Substitutions in a nanobody against a Muribaculaceae nitroreductase family protein

The target is a nitroreductase family protein from Muribaculaceae, possibly just one domain of it, and the binder is a nanobody (VHH).

Target sequence: MSLGSKKRRPFTELFYDRDFEHPLSPKNRFGLALEMMRLAPSSTNSQPWRAVVADDTVHFYYKPLSKSSVLDCGIGICHFHETEKYQSHNGKFFKATCPPVSHESWKYLYSYKSNS

Starting nanobody: QVQLVESGGGPVEAGGSLRLSCAASGRTSSIDIMAWFRQAPGKEREFLSVLVWETGVTSIADSVKGRFTMSRDPAKITVYLQMNGLKPEDTAVYYCAAGAPRSISPSSFGDGLDDWGQGTQVTVSS

Folding the sequences together gives this model.
Amino acid sequence: MSLGSKKRRPFTELFYDRDFEHPLSPKNRFGLALEMMRLAPSSTNSQPWRAVVADDTVHFYYKPLSKSSVLDCGIGICHFHETEKYQSHNGKFFKATCPPVSHESWKYLYSYKSNS
Amino acid sequence: QVQLVESGGGPVEAGGSLRLSCAASGRTSSIDIMAWFRQAPGKEREFLSVLVWETGVTSIADSVKGRFTMSRDPAKITVYLQMNGLKPEDTAVYYCAAGAPRSISPSSFGDGLDDWGQGTQVTVSS
């Protein structure tokens, strides 16, 4: 929503379990870190971040609304990562050669695999 | 603006328990997170816990993990801090805060939270 609103998109509209057909539960092991991502600032409150969680791995995507969308998603990923570090959760980012889960319009960016 | 009122503090013997409450009123629809902090005399403010309002997801600081838990009552727009196994070093003024996180780390949330209660004193005697 771009009407000057501070409204946040619900967790279940942004984050998914194994594929884009199944919303993720906020009680997932990454729930707090994804909540901090969800609450991150974005240009015009566009909230372009999306993610799919599979076991101990998070696959990050962005909705390509403008050239700033990838930067906004990067900020959200920083919020995610700092929250993981705060919780003493260690993980590593990597980029798969193909999108781990296909989506017609959302663009795959990076993945994060937790060691904890 | 959101008004926050803490209650439930007071004197308690070591090993005892207290439940603090923080009731929110005013423009409560603007609340993204609620958090508990404490400040002992001569020390910096210490982050204790955070709750994401919409989902109820919480986190507790390592220093009090296993002894303190945070919860909410959505109907009363209230959060709680249950404190068990209290020690003299838990003596402090306990603060509730609310708002949107502007910091990228839970340990720095206090720098970005707009609304604070007046605090409630907890005093743990030996």

The site is a largely helical surface that includes target L32, E35, M36, R38, L39, H79, E82, T83 and Y86. Numbering runs sequentially along each chain, with no antibody scheme. All structures and binding outcomes here are computed, and none has been measured.

At the start, the binder's CDR2 lies against target P26, L32 and E35, with binder T55 hydrogen bonding to target E35 and binder E54 forming a salt bridge to target R38. CDR3 covers target M36, L39, H79, E82, T83 and Y86. Binder D32 in CDR1 also meets target L39, and framework F47 meets target Y86. Every substitution is in the binder, and each mutant is compared with the parent, meaning the best design so far.

Mutant 1 combines P106->I and S107->N in CDR3, and the predicted effect on binding is neutral. The isoleucine keeps the proline's contact with target Y86 but not with T83, while the asparagine only grazes Y86, where the serine sat snugly. These contacts seem to have some slack. The parent stays.

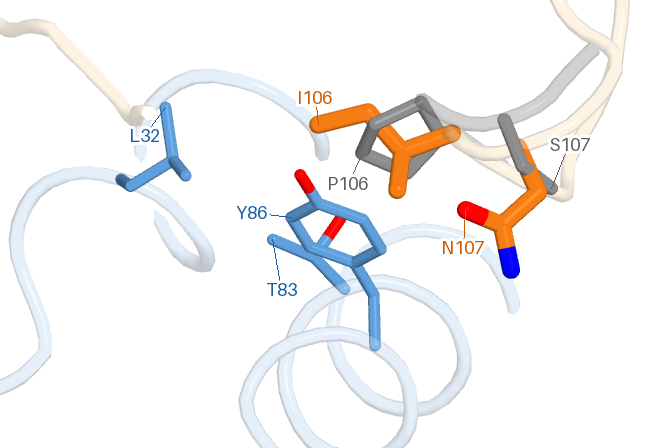
P106->I and S107->N near target L32, T83 and Y86, with old side chains in gray, new ones in orange and target residues in blue. In every panel, a dashed line is a polar contact in that particular model; the text follows the consensus of the predictions, so the two can differ.

After S59->P in CDR2 and P101->D in CDR3, mutant 2 is expected to lose affinity relative to the parent. The new proline presses against target L32 and E35, where the serine only brushed L32 and Y86. The aspartate leaves target L39 for a salt bridge with R8, and the nanobody adopts a different pose. A charge is probably a poor substitute for proline against leucine, though either substitution could have moved the binder.

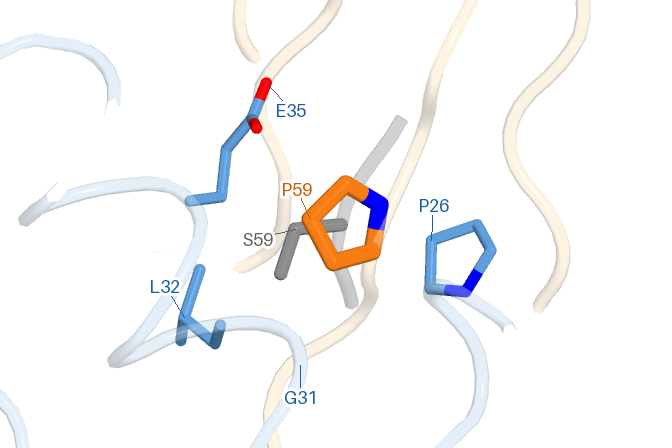
S59->P with target P26, G31, L32 and E35, the old binder laid onto the new pose.

Mutant 3, with D32->N in CDR1 and P101->I in CDR3, is a predicted regression from the parent. Both original residues rest on target L39. The mutant cannot be placed on the target with confidence, so there are no reliable new contacts to explain the result.

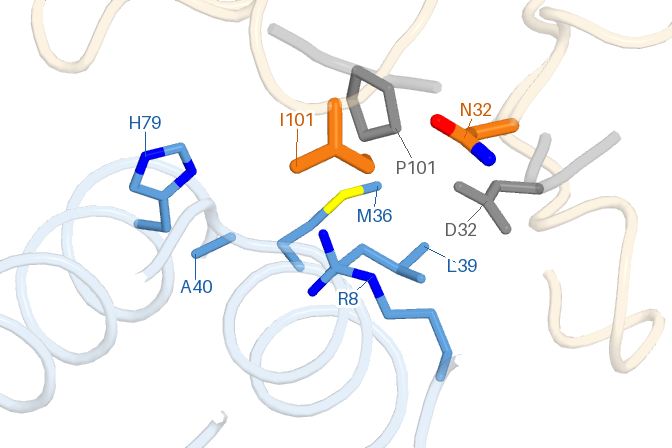
P101->I and D32->N with target R8, M36, L39 and H79.

Mutant 4 carries S30->G and I31->T in CDR1 plus I104->H in CDR3, and is a predicted gain for binding. Neither CDR1 position had a steady contact before. Now binder T31 sits against target L3 and makes a backbone-to-backbone hydrogen bond with target G4, while binder G30 skims target S5. Position 104 moves from target H79 and E82 to P41 and I75. Elsewhere, binder T28 hydrogen bonds to the backbone of target S2, binder I33 meets target M36, and framework I77 meets target M1. Capturing the target's N-terminal segment plausibly helps, but the credit is shared, and all three substitutions go into the new parent.

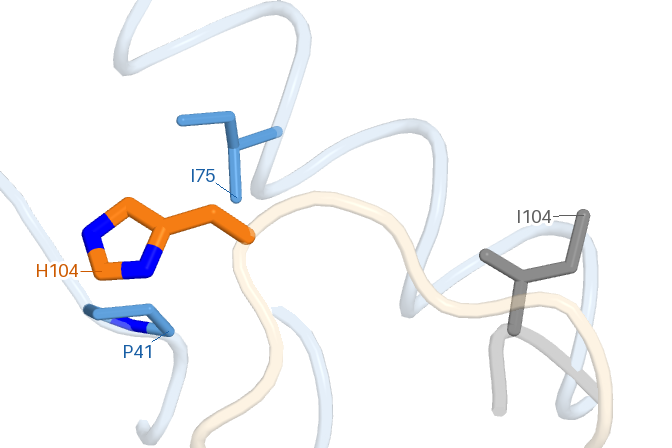
I104->H with target P41 and I75, the old binder laid onto the new pose.

In mutant 5, H104->V and S107->R render the modelled binder less sticky toward the target. Valine goes back to target H79 and E82, as isoleucine did, and the arginine loses the serine's faint touch on E82. Binder P106 trades target C78 for Y86, binder S103 loses its backbone hydrogen bond to target H79, and binder I33 leaves target M36. Histidine at 104 may seat CDR3 better than a branched aliphatic residue does.

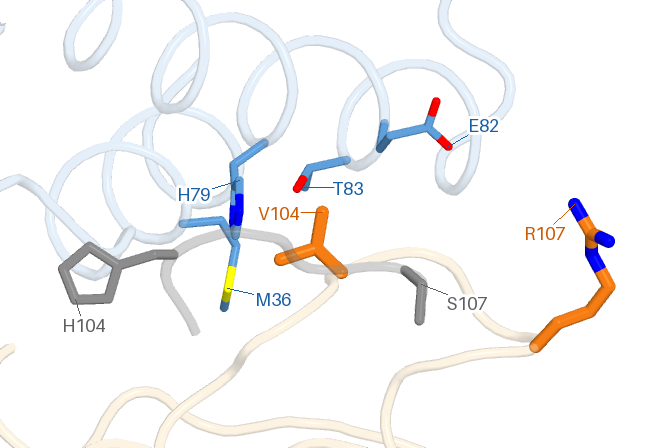
H104->V and S107->R with target M36, H79, E82 and T83, the old binder laid onto the new pose.

With T31->V in CDR1 and V57->T in CDR2, mutant 6 is predicted to underperform the parent by a wide margin. Valine 31 holds neither target L3 nor G4, and binder T28 and I77 also release the N-terminal segment. Threonine 57 keeps target L32 but loses P26 and E35. Both swaps roughly preserve shape, so polarity or backbone preference may matter at either position.

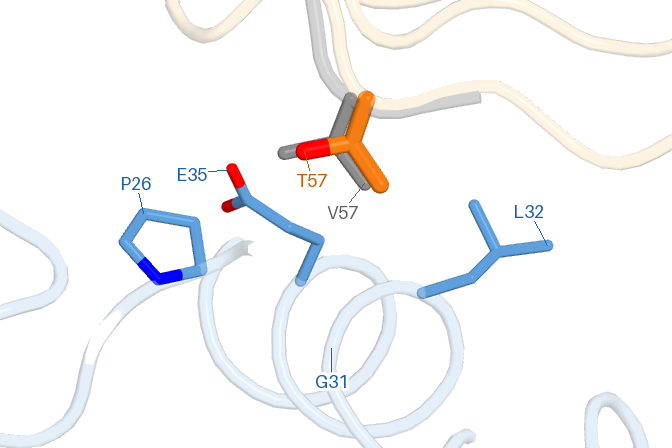
V57->T with target P26, G31, L32 and E35.

Mutant 7 pairs R102->K with S103->G in CDR3, and the computed effect on binding is neutral. Lysine, like arginine, is only marginally in contact with target H79. Glycine keeps the hydrogen bond to H79, as it can, since that bond uses the binder's backbone. Binder H104 loses target P41 and binder F109 loses target T83 at no evident cost. Neither substitution is kept.

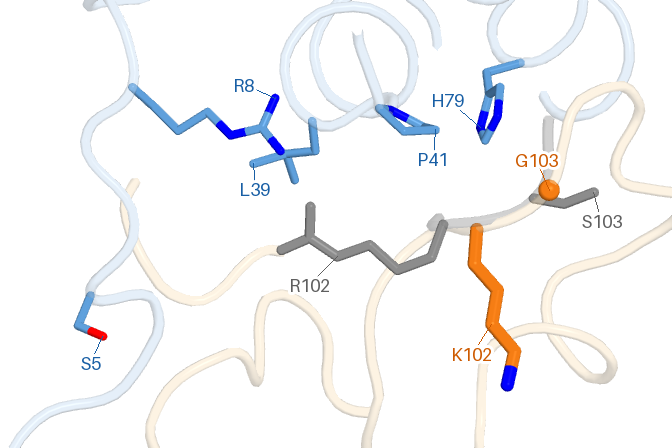
S103->G and R102->K with target L39, P41 and H79.

After P101->A and S108->L in CDR3, mutant 8 shows a predicted loss in affinity relative to the parent. The proline touched target L39 and H79, whereas alanine reaches only L39. Leucine 108 swaps a glancing contact with target E82 for one with M36, and binder H104 comes off target P41 and I75. Aspartate, isoleucine and alanine at 101 have all appeared in poorer mutants, which suggests that the proline ring shapes the loop, although none was tested alone.

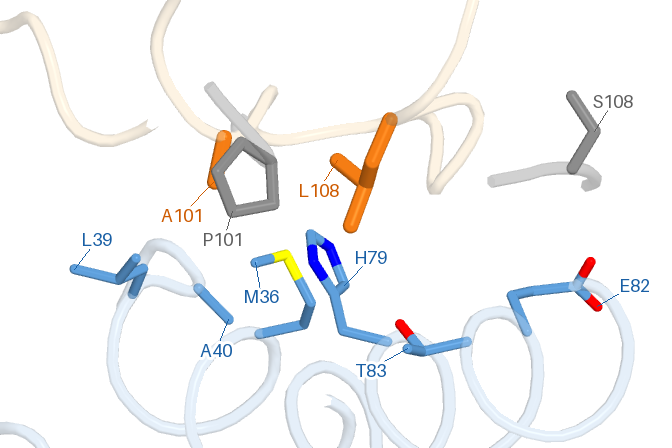
P101->A and S108->L with target M36, L39, H79 and E82.

Mutant 9, with S103->G and G110->V in CDR3, is a predicted improvement on the parent. Glycine 110 had no steady contact, but valine lies against target Y86, and binder S108 joins it there. Position 103 exchanges its hydrogen bond to target H79 for light contact with P41, I75 and H79, and binder H104 loses target P41. Since S103->G was part of a neutral pair in mutant 7, hydrophobic contact between valine and the tyrosine ring is the likelier cause. Both substitutions are carried forward.

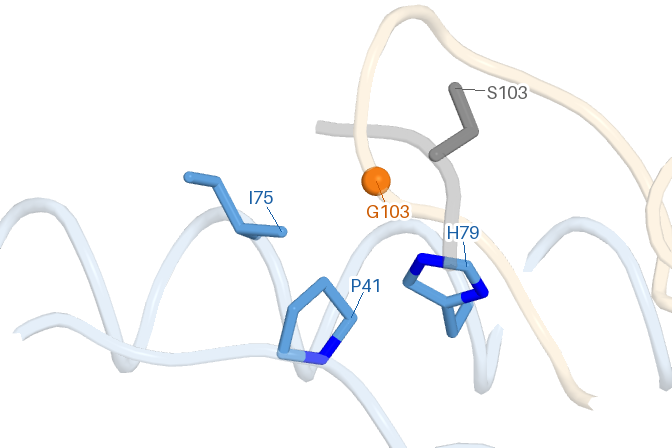
S103->G with target P41, I75 and H79.

Mutant 10 has F109->V and V110->I in CDR3, and is a large predicted loss for binding. Position 109 still touches target M36, T83 and Y86, and 110 still touches Y86, while binder P101 loses target M36. That hardly explains so large a drop. Perhaps valine underfills the space the phenyl ring occupied, or isoleucine crowds its neighbors.

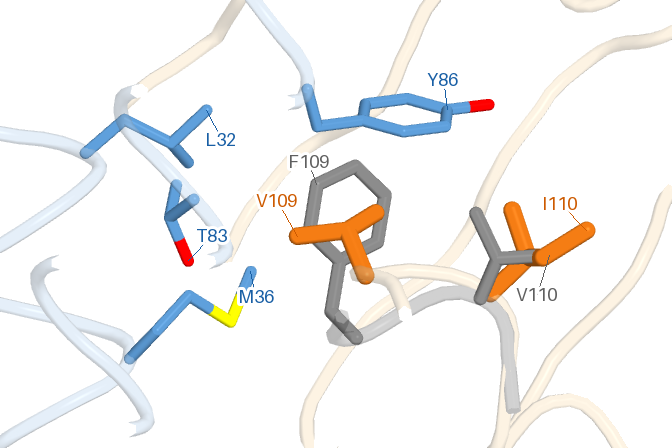
F109->V and V110->I with target L32, M36, T83 and Y86.

In mutant 11, R102->K and S108->G leave the modelled binder no more or less sticky toward the target. Position 102 goes from grazing target P41 and H79 to a backbone hydrogen bond with H79. Glycine 108 gives up target Y86 and only skims H79 and E82. The changes may offset each other or both be minor, and the parent stands.

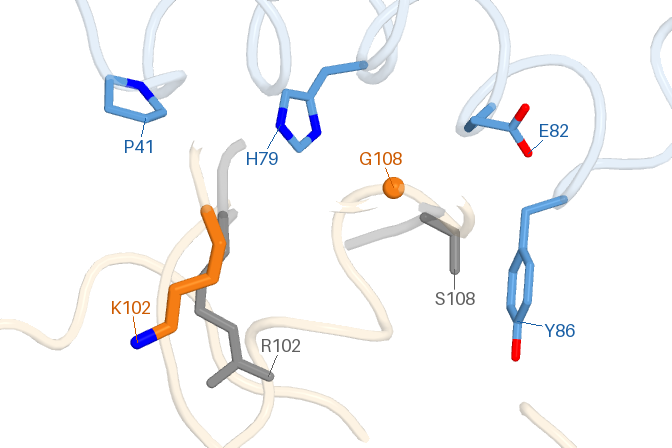
R102->K and S108->G with target P41, H79, E82 and Y86.

With S29->L and M34->V in CDR1, mutant 12 is expected to fall far below the parent. The serine lightly touched target S2 and G4, and the methionine target L3, but neither replacement has a steady contact. Binder T31 picks up target L39 while binder D32 loses it. Residue 34 usually points into a nanobody's core, so a change in CDR1 shape is a reasonable guess.

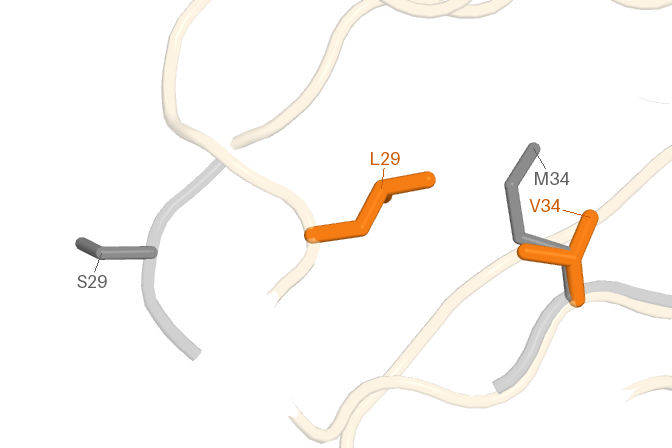
S29->L and M34->V, the old binder laid onto the new pose, with no target residue close enough to draw.

Mutant 13 combines T31->I with F109->W, and the predicted effect on binding is strongly detrimental. Isoleucine 31 loses target L3 and G4. Tryptophan keeps target M36 and Y86 but not T83, and the pose shifts. Binder V50 leaves target L32, binder S108 leaves target Y86, and binder S59 loses a hydrogen bond to target Q87. The indole may be too bulky, but the change at 31 could account for the drop by itself.

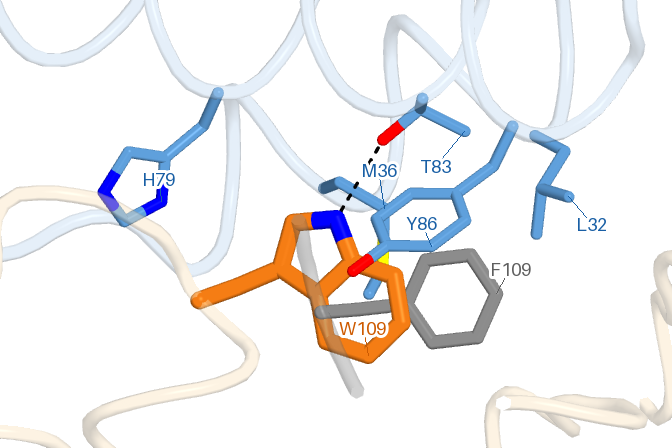
F109->W with target L32, M36, H79, T83 and Y86.

After G30->S and R102->S, mutant 14 shows predicted parity in affinity with the parent. Position 30 brushes target G4 instead of S5, and serine 102 gains a backbone hydrogen bond to target H79 where arginine made only light contact. As with lysine, the side chain at 102 seems to matter little. The parent is unchanged.

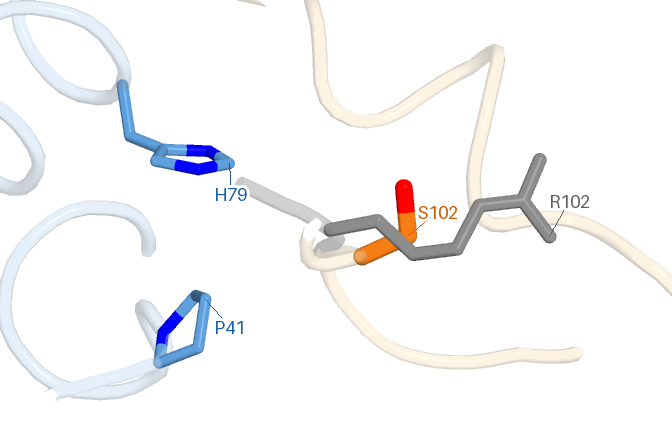
R102->S with target P41 and H79.

Mutant 15, with T28->G and T31->H in CDR1 and V52->W in CDR2, is a steep predicted regression from the parent. Positions 28 and 31 let go of target S2, L3 and G4. Tryptophan adds target L32 to the valine's contact with E35, and the pose shifts, bringing new contacts with target K27, Q87 and H89. However, binder D32 leaves target L39, binder I33 leaves target M36, and the salt bridge from binder E54 to target R38 breaks. The new contacts apparently cannot replace the old ones.

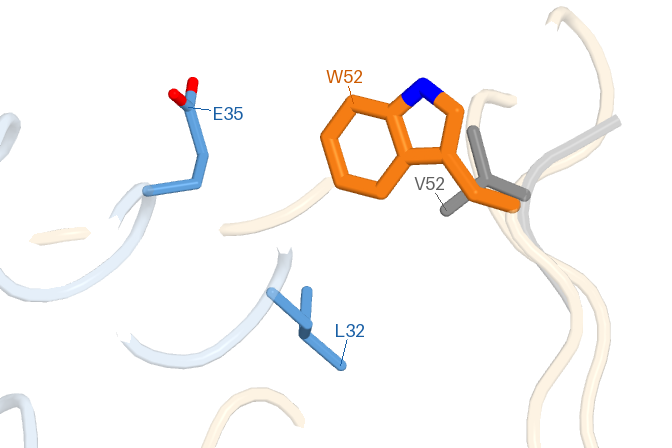
V52->W with target L32 and E35, the old binder laid onto the new pose.

Mutant 16 carries G30->H and S107->R, and is a predicted gain for binding. Histidine grazes target S5 just as glycine did, and arginine grazes target E82, where serine brushed H79 and E82. The contacts do not explain the gain. Attraction between arginine and glutamate is conceivable, but no salt bridge appears, and S107->R was also in the poorer mutant 5. Both substitutions enter the new parent.

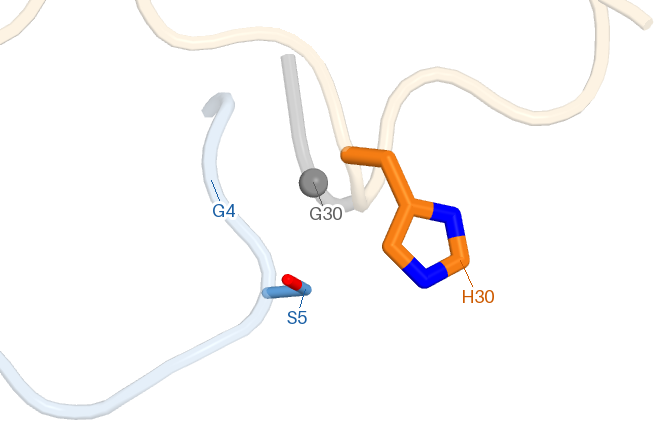
G30->H with target G4 and S5.

In mutant 17, H30->S and T31->I render the modelled binder much less sticky toward the target. Position 30 loses its faint contact with target S5, and position 31 loses target L3 and the G4 hydrogen bond. Binder P106 also leaves target H79, and binder S108 leaves target Y86. Serine at 30 was tolerated in mutant 14, so suspicion falls mainly on 31. Threonine may favor the CDR1 shape that lets the backbones pair, since valine, isoleucine and histidine all fail to keep that bond.

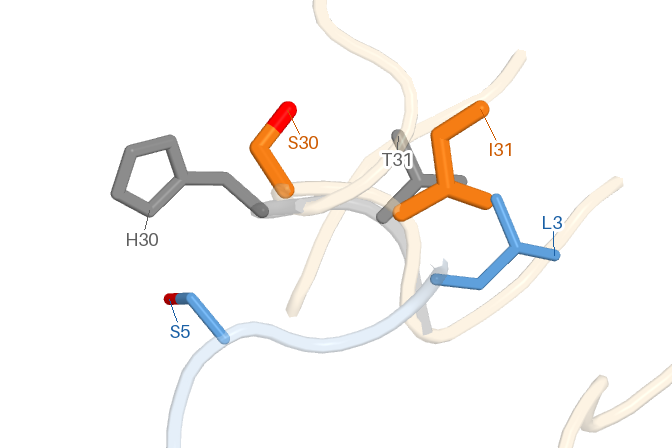
T31->I and H30->S with target L3 and S5.

The best design overall is mutant 16, predicted to bind far better than the start, with a confidently modelled interface. It carries S30->H, I31->T, S103->G, I104->H, S107->R and G110->V.

Final nanobody: QVQLVESGGGPVEAGGSLRLSCAASGRTSHTDIMAWFRQAPGKEREFLSVLVWETGVTSIADSVKGRFTMSRDPAKITVYLQMNGLKPEDTAVYYCAAGAPRGHSPRSFVDGLDDWGQGTQVTVSS

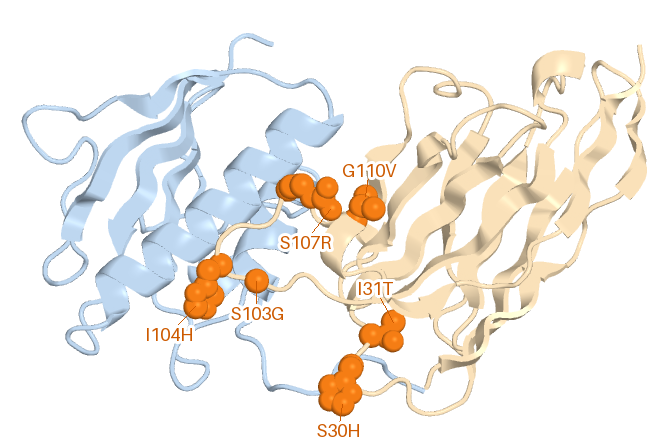
The whole final complex, with the target in pale blue, the binder in pale orange and side chains that differ from the start as orange spheres.

The predictions favor a binder that holds both the target's N-terminal segment and its helical surface. The clearest preference is threonine at binder 31, against target L3 and backbone-paired with G4, supported by binder T28, S29 and M34. On the helices, they favor phenylalanine at binder 109 against target M36, T83 and Y86, valine at 110 against Y86, proline at 101 against M36 and L39, and histidine at 104 against I75. In CDR2, they favor keeping valines at 52 and 57 against target E35 and its surroundings, along with the polar pairs of binder E54 with target R38 and binder T55 with target E35. Binder 102 appears tolerant, while the value of H30 and R107 is known only as a pair.

The predictions argue against replacing binder T31 or P101, changing S29 and M34 together, resizing F109, or putting tryptophan at 52. Since every mutant combines substitutions, each of these single-position preferences remains an inference.